# Shaping a nanobody against a Streptomyces endonuclease

A tyrosine, with an aromatic ring to lean on and a hydroxyl for hydrogen bonds, stands among valines and leucines on the strands of this site. The target is a DNA/RNA non-specific endonuclease from Streptomyces, and the binder is a nanobody. No design here has been made or tested, so all structures and outcomes are computed.

Target sequence: MTRFGTGVNDCRATGAVAHIDQYELRPWRLNPKWAPAGFERLPVGNRAALHLIGNQMGGDNGTLRNFVAGYQTPANSPDMRGLENDITKAVKSGETISLGVLPVYKGADPAIPAEIIMYAVGNKGYRLDCTVYNRAVGGYSCSQRSSGGKLSVP

Starting nanobody: QVQLVESGGALVQPGGSLRLSCAASGRISRIDLVRWYRQAPGKEREWVAYIFHAFDFILYEDSVKGRFTISRDDARNTVYLQMNSLKPEDTAVYYCAAYVEVGYLSDKYWGQGTQVTVSS

In silico complex, binder last:
């Protein structure tokens, strides 16, 4: 079950939470239907609409509240995608995961998050506490990442 | 100027209870993702409990689940951590952290910590 924040600040997403089990997983990713706030101010050729809750984890493609503007490389892929794949692996191995995702708006453009916080707790010991840096040079850092995930720092 | 201040740490006997407070002050639009951490001497800081404020989405670390409860008072911009059935291994400095929005911008703030000591 996925819930989204009631973001009213310049029509930008304010966060999302989800409970994810094996029955929420989808075998495919869907492209976003529209551009989030600030998308057009990112470099052409390196911009993306980032899901807060990825479609493969049951995230809704039909609401602006599930999307933020960001750098396609590396913030969306491989940085955020790698953490999302980590979560789906844990679910496939039998975890039921509670996931929270919070965009942090502290950069020069108030419509584009500078960071995306990803927080997850699984019922069988899975833990994730990571920050994805939404910038062209990328990076992420984790204080927790189950199964020996590699810590990357900005 | 935003500040987070923890309070309520004390010396208590095993089996006792304490309530910690994390209060935000300043001209804030909203508070989000309040997290409690603790750090025992010689150990790394570890998470205890989270609340995604807008969702009432609450997560607890397994060793405290059933004993600790997060609650909030939005009028005071305060989050509480009720700690029951305290054990010596709960001895630590407890910190809160939160993402606080002022106008259009948000950032992470930490409190200074409050000492909890559980000993007979």
């Amino acid at each position: 079950m996925t819930r989204f924040g009631t973001g009213v600040n310049d029509c930008r997403a304010t966060g999302a939470v989800a409970h994810i089990d094996q029955y929420e997983l989808r075998p495919w990713r869907l492209n976003p239907k529209w551009a989030p706030a600030g998308f057009e101010r990112l470099p052409v050729g390196n911009r993306a609409a980032l899901h807060l809750i990825g479609n493969q984890m049951g995230g809704d493609n039909g609401t602006l509240r599930n999307f933020v503007a960001g750098y396609q490389t590396p913030a969306n892929s491989p940085d955020m995608r790698g953490l999302e794949n980590d979560i789906t692996k844990a679910v496939k191995s039998g975890e039921t995961i509670s996931l929270g995702v919070l965009p942090v708006y502290k950069g020069a453009d108030p419509a584009i998050p500078a960071e995306i916080i990803m927080y997850a707790v699984g019922n069988k010991g899975y833990r994730l506490d990571c920050t994805v840096y939404n910038r062209a040079v990328g990076g992420y850092s984790c204080s927790q990442r189950s199964s020996g995930g590699k810590l990357s720092v900005p | 100027q935003v500040q987070l201040v923890e309070s309520g740490g004390a010396l208590v006997q095993p089996g006792g209870s304490l309530r910690l407070s994390c209060a935000a002050s300043g001209r804030i639009s909203r508070i989000d993702l309040v997290r409690w951490y603790r750090q025992a001497p010689g150990k790394e800081r570890e998470w205890v409990a989270y609340i995604f404020h807008a969702f009432d989405f609450i997560l607890y670390e397994d060793s405290v689940k059933g004993r600790f409860t997060i609650s909030r008072d939005d009028a005071r911009n305060t989050v509480y951590l009720q700690m029951n059935s305290l054990k010596p291994e709960d001895t630590a400095v407890y910190y809160c952290a939160a993402y606080v929005e002022v106008g259009y911008l948000s950032d992470k703030y930490w409190g200074q910590g409050t000492q909890v000591t559980v000993s007979s």

Numbering is sequential along each chain and follows no antibody scheme. The tyrosine is target Y119, initially contacted by binder R35, Y50 and F52. Each mutant is compared with the baseline, the best design so far.

## The strand face and its neighbouring loops

Does F55S/E101D enhance affinity, reduce it or leave it alone? It greatly reduces predicted affinity. In the baseline, F55 of CDR2 lies against target R3, F4, G5, G15, A16 and V17, while E101 of CDR3 hydrogen-bonds to target N9 and forms a salt bridge with target R12. Both side chains shrink, and the mutant cannot be placed reliably on the target. Either loss could contribute.

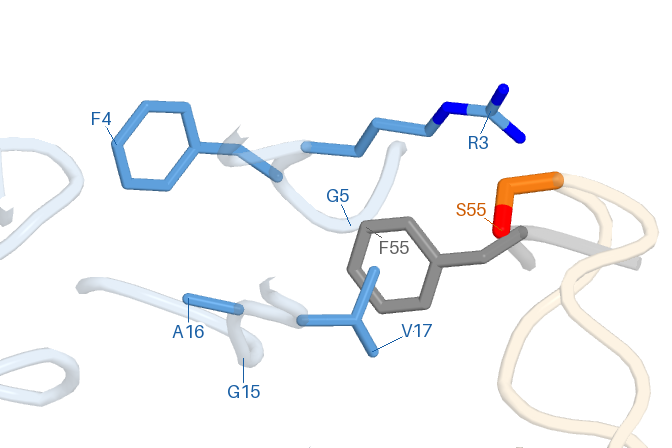
F55S beside target R3, F4, G5, G15, A16 and V17, with the old side chain gray, the new one orange and target residues blue. In every panel, a dashed line is a polar contact in that particular model; the text follows the consensus of the predictions, so the two can differ.

Is binding preserved in R35W/S106D? No, it is predicted to fall sharply, with no dependable model of the complex. Tryptophan cannot reproduce the salt bridge from R35 of CDR1 to target D129. Aspartate, meanwhile, puts a charge where S106 of CDR3 hydrogen-bonds to the backbone of target Y105.

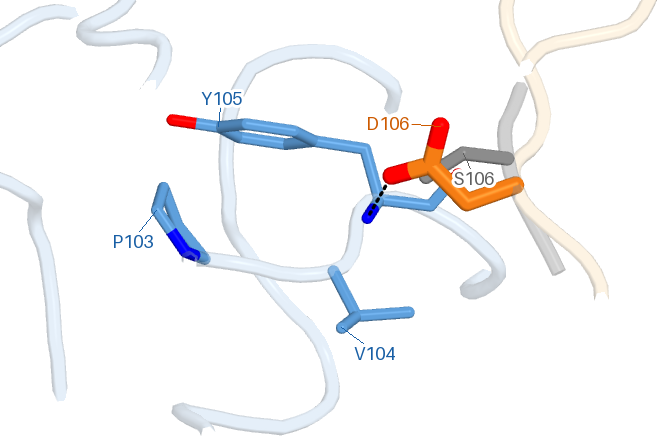
S106D beside target P103, V104 and Y105.

Does F55E/Y104G strengthen binding? No, modelled binding gets weaker. Glutamate finds no lasting contact, plausibly because a charge suits the ring's largely nonpolar patch poorly. In CDR3, glycine keeps the backbone hydrogen bond to target R12 but loses the tyrosine's contact with target D10.

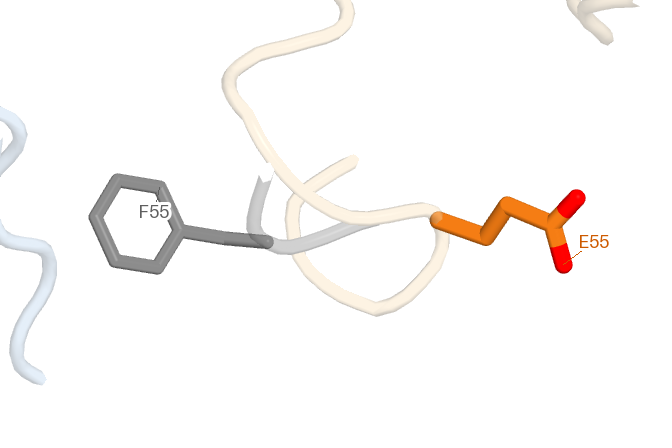
F55E, with the old binder overlaid on the new pose and no target residue near enough to draw.

What happens to binding with E101G/D107Y? It is predicted to stay about the same, and the baseline stands. Neither new CDR3 residue holds a contact, so the links to target N9, R12 and K106 go, and binder R30 ends up near the like charge of target R12. These two salt bridges to target loops appear dispensable, perhaps because water competes for them.

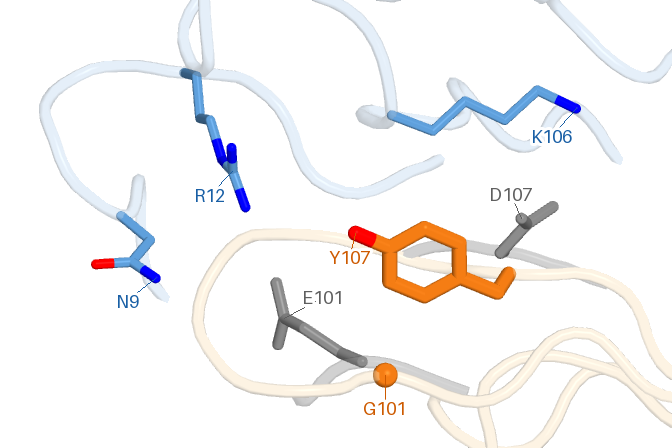
E101G/D107Y beside target N9, R12 and K106.

Is it true that R30N/S106W binds less tightly than the baseline? Yes, far less tightly in the prediction, which settles on no trustworthy arrangement. R30 of CDR1 originally rests on target T14, and binder S106 lies along the backbone of target Y105. Tryptophan may crowd that close pairing, though its effect is not isolated.

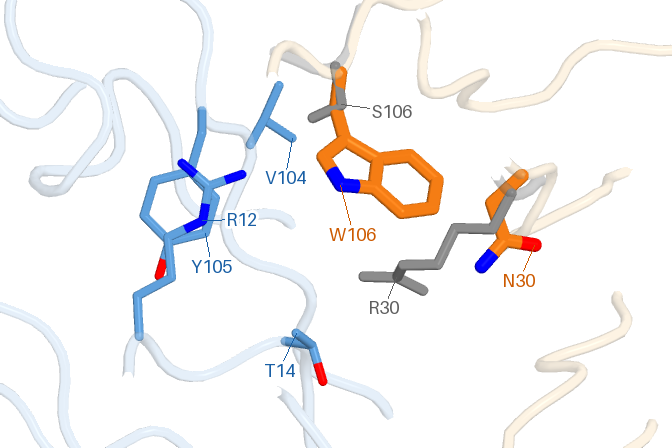
R30N/S106W overlaid on the baseline pose, beside target R12, T14, V104 and Y105.

## The CDR2 rings and the strands beneath them

Is F52W/F57I predicted to be the better binder? No, it is predicted to be far worse, and its position is uncertain. In the baseline, binder F52 covers target V17, G100 and Y119, while binder F57 covers target V17, H19, S98 and L99. Both replacements remain hydrophobic, which suggests that shape matters here too.

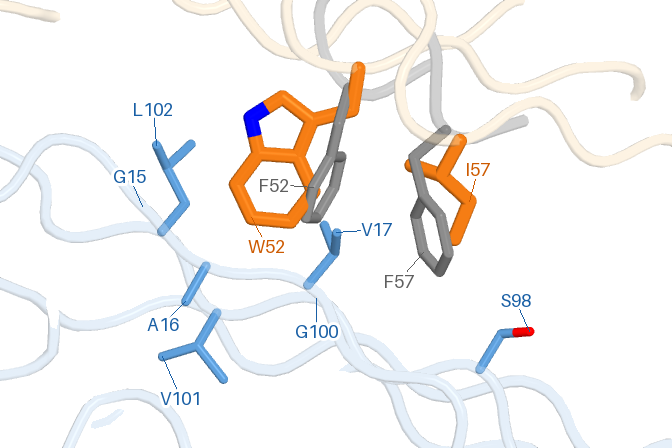
F52W/F57I near target V17, S98, G100 and L102.

Is R35Y/F55I affinity-enhancing, affinity-reducing or neutral? It is computed to be strongly affinity-reducing, and no convincing complex emerges. Tyrosine offers target D129 no positive charge, and branched isoleucine probably cannot cover the glycine-containing patch as a flat ring does.

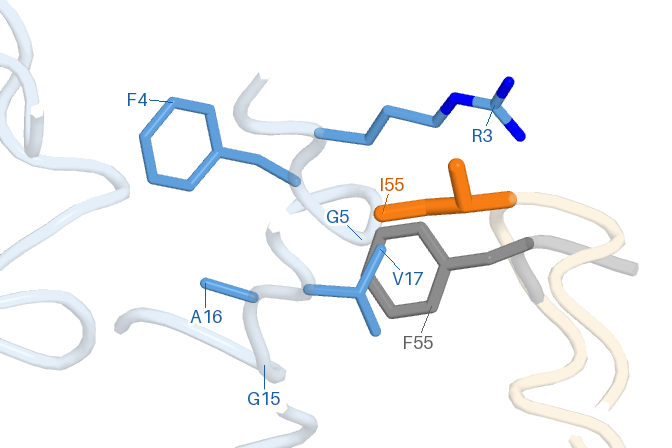
F55I beside target R3, F4, G5, G15, A16 and V17.

Does binding hold up in R35G/F57N? No, predicted binding drops steeply. Glycine removes the side chain that reaches target D129, and asparagine puts a small polar group where a ring meets target V17 and L99. Either could matter, but the model is too uncertain to show new contacts.

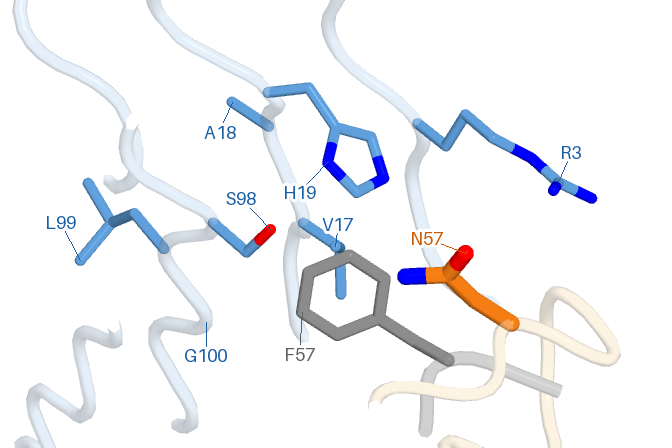
F57N near target V17, H19, S98 and L99.

## From the CDR3 edge across the strands

Does L105Q/S106T strengthen binding? Yes, predicted binding is stronger, and this mutant becomes the baseline. In CDR3, L105 only grazes the target, whereas glutamine rests against target K106. Threonine keeps the backbone pairing with target Y105 and adds contact with target V104, plausibly through its extra methyl group. The pair wins despite losing serine's additional hydrogen bond and the salt bridges from binder E101 and D107.

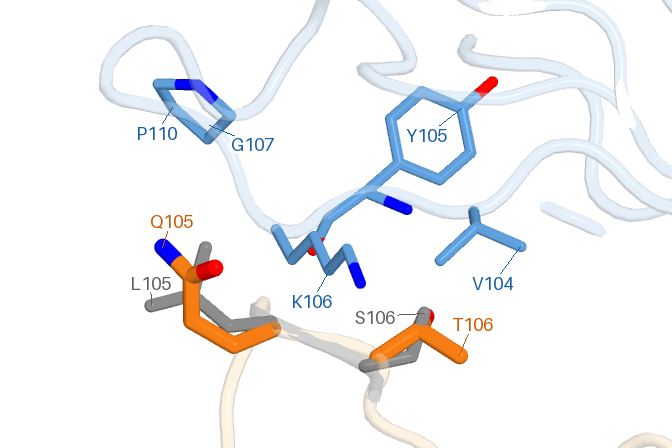
L105Q/S106T beside target V104, Y105, K106, G107 and P110.

If F55Q/F57V is introduced, what happens to binding? It is expected to decrease greatly, and the binder has no reliable placement. Both CDR2 rings flanking target V17 are gone, and a polar amide and a short branched chain probably cannot fill their space.

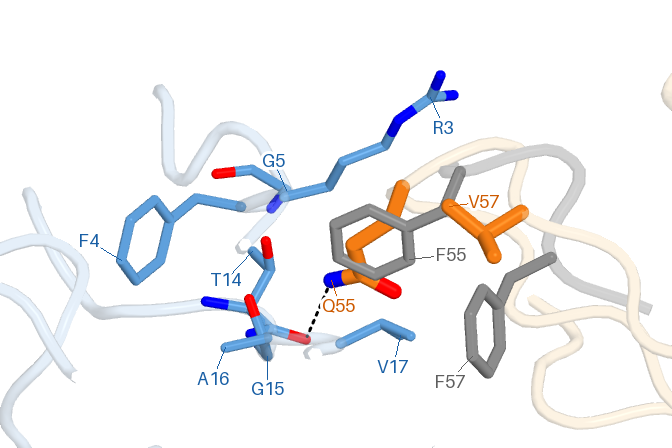
F55Q/F57V near target R3, F4, G5, A16 and V17.

True or false: Y50N/Y99M binds less tightly than the baseline? True, according to the prediction. Y50 of CDR2 leans on target Y119 and, in this baseline, hydrogen-bonds to target D129; asparagine merely brushes the former. In CDR3, methionine keeps the contact of Y99 with target L102 but loses target V104 and I117. Reduced coverage of the strands is a likely cause.

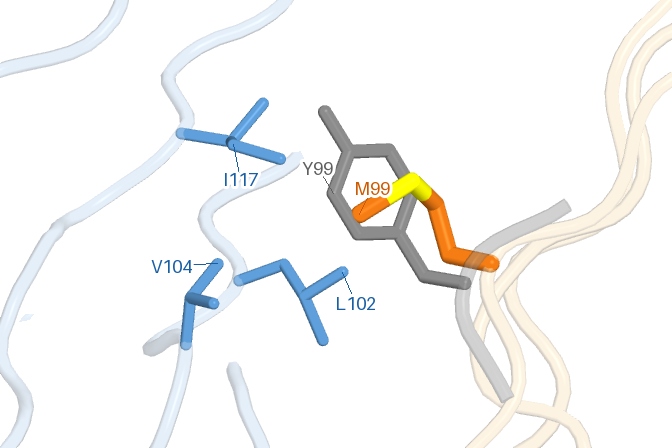
Y99M beside target L102, V104 and I117.

Is L33F/R35K predicted to be the better binder? No, it is predicted to be worse. In CDR1, phenylalanine still meets target L102 and lysine still pairs with target D129. Contacts even appear elsewhere, including the salt bridge from binder E101 to target R12, so the contacts do not explain the decline.

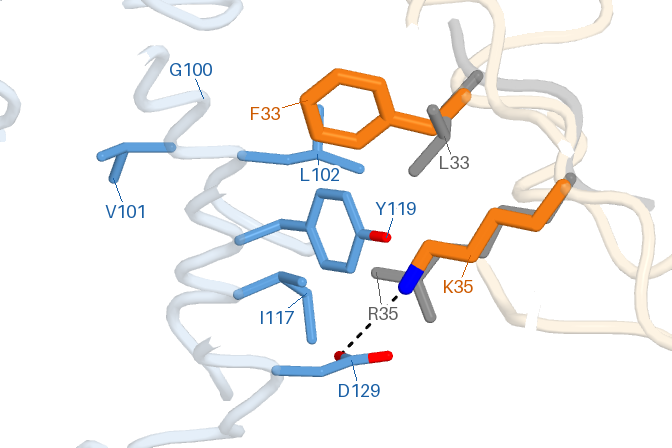
L33F/R35K near target L102, I117, Y119 and D129.

Does R35Y/F57W raise affinity, lower it or leave it unchanged? It lowers computed affinity by a wide margin, leaving the bound arrangement unresolved. The charge facing target D129 is lost again, and tryptophan may be too large for the space by target H19 and L99.

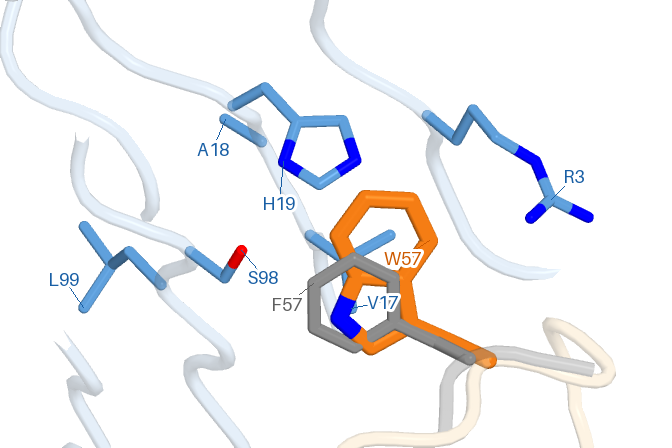
F57W near target V17, H19, S98 and L99.

## CDR2, CDR3 and the target's N-terminal region

Is binding preserved in F52P/A54D? It is predicted to be preserved and greatly improved, so both CDR2 replacements join the baseline. Proline gives up the ring's contacts with target V17 and G100 and only skims target Y119. Aspartate reaches target G5, where alanine has no stable contact.

Elsewhere, binder Y50 gains contact with target V121 and a hydrogen bond to target Q144, and binder L59 meets target S98, while binder F55 loses its backbone hydrogen bond to target R3. Proline restricts the backbone, so the loop may be settling differently, but neither replacement can be credited alone.

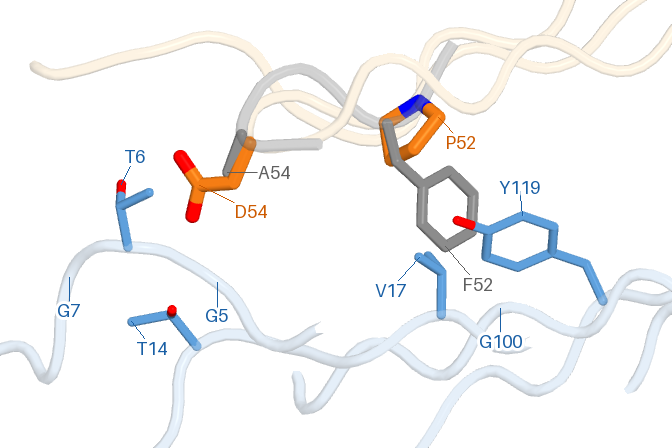
F52P/A54D near target G5, T6, V17, G100 and Y119.

Does F57R/L59Y tighten binding? No, modelled binding is much weaker, with no credible fit to the target. Arginine brings a charge to the ring's seat by target V17 and L99. Tyrosine adds bulk where L59 of CDR2 fits against target S98, Y119 and V121. Either might disturb the packing.

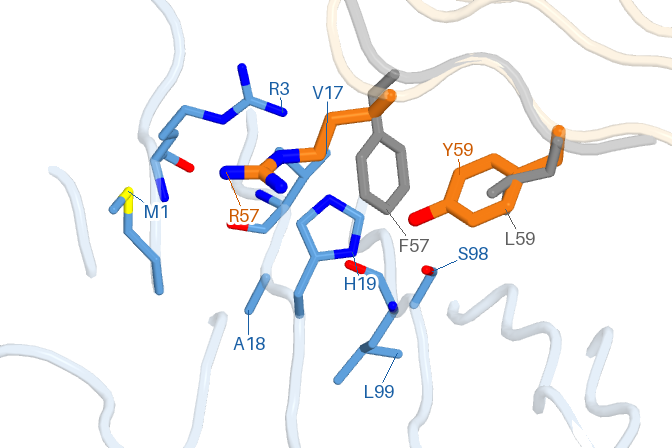
F57R/L59Y overlaid on the baseline pose, near target V17, H19, S98 and L99.

What does E101Q/K108L do to binding? Predicted binding increases, and both CDR3 replacements are kept. In this baseline, binder E101 bonds to target N9 and R12, whereas glutamine only brushes the arginine. Binder position 108 has no lasting contact before or after. Binder F57 gains contact with target A18, but the contacts offer no clear reason for the improvement.

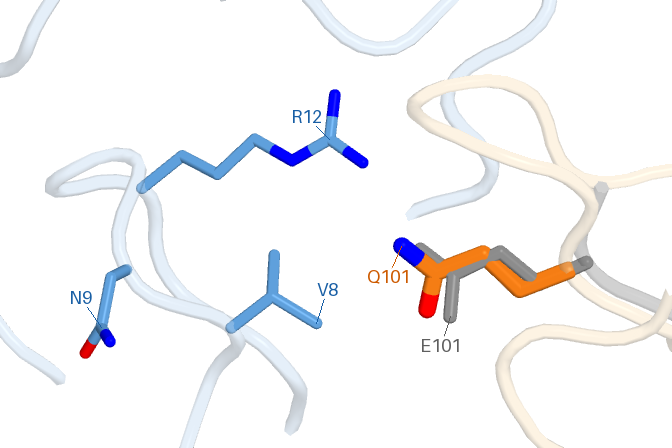
E101Q beside target V8, N9 and R12.

## The whole interface

The best design carries F52P/A54D/E101Q/L105Q/S106T/K108L and is predicted to bind far better than the start. In its confidently modelled interface, binder D54 hydrogen-bonds to target T6, and binder D107 again pairs with target K106.

Final nanobody: QVQLVESGGALVQPGGSLRLSCAASGRISRIDLVRWYRQAPGKEREWVAYIPHDFDFILYEDSVKGRFTISRDDARNTVYLQMNSLKPEDTAVYYCAAYVQVGYQTDLYWGQGTQVTVSS

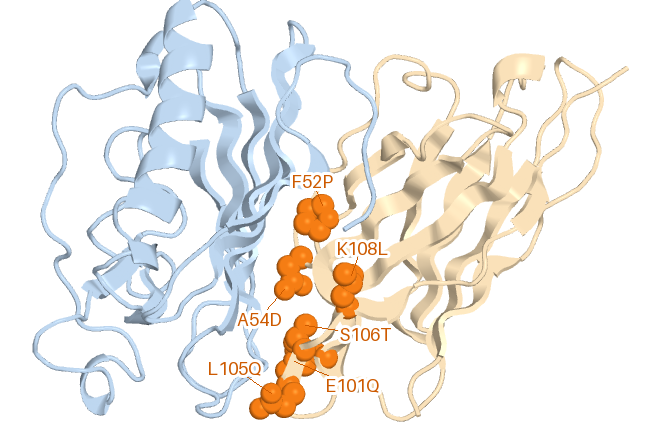
The final complex, with the target pale blue, the binder pale orange and side chains that differ from the start as orange spheres.

The predictions favor broad nonpolar coverage of the target's strands: phenylalanines at binder positions 55 and 57 around target V17, binder Y50 and L59 on target Y119 and V121, and binder Y99 across target L102, V104 and I117. They also favor arginine at binder position 35, facing target D129. Framework residues W47 and D62 contact target R127, though neither is varied.

At the edges, the predictions favor binder P52 with D54, and binder Q105 with a compact T106 that keeps the backbone pairing with target Y105. An acid at binder position 101 appears optional, and glutamine there does well alongside binder L108.

They disfavor mutants that replace binder R35, F55 or F57, even with similar residues, or that put a bulky or acidic side chain at binder position 106. Because every mutant carries two replacements, these preferences for individual positions remain inferences.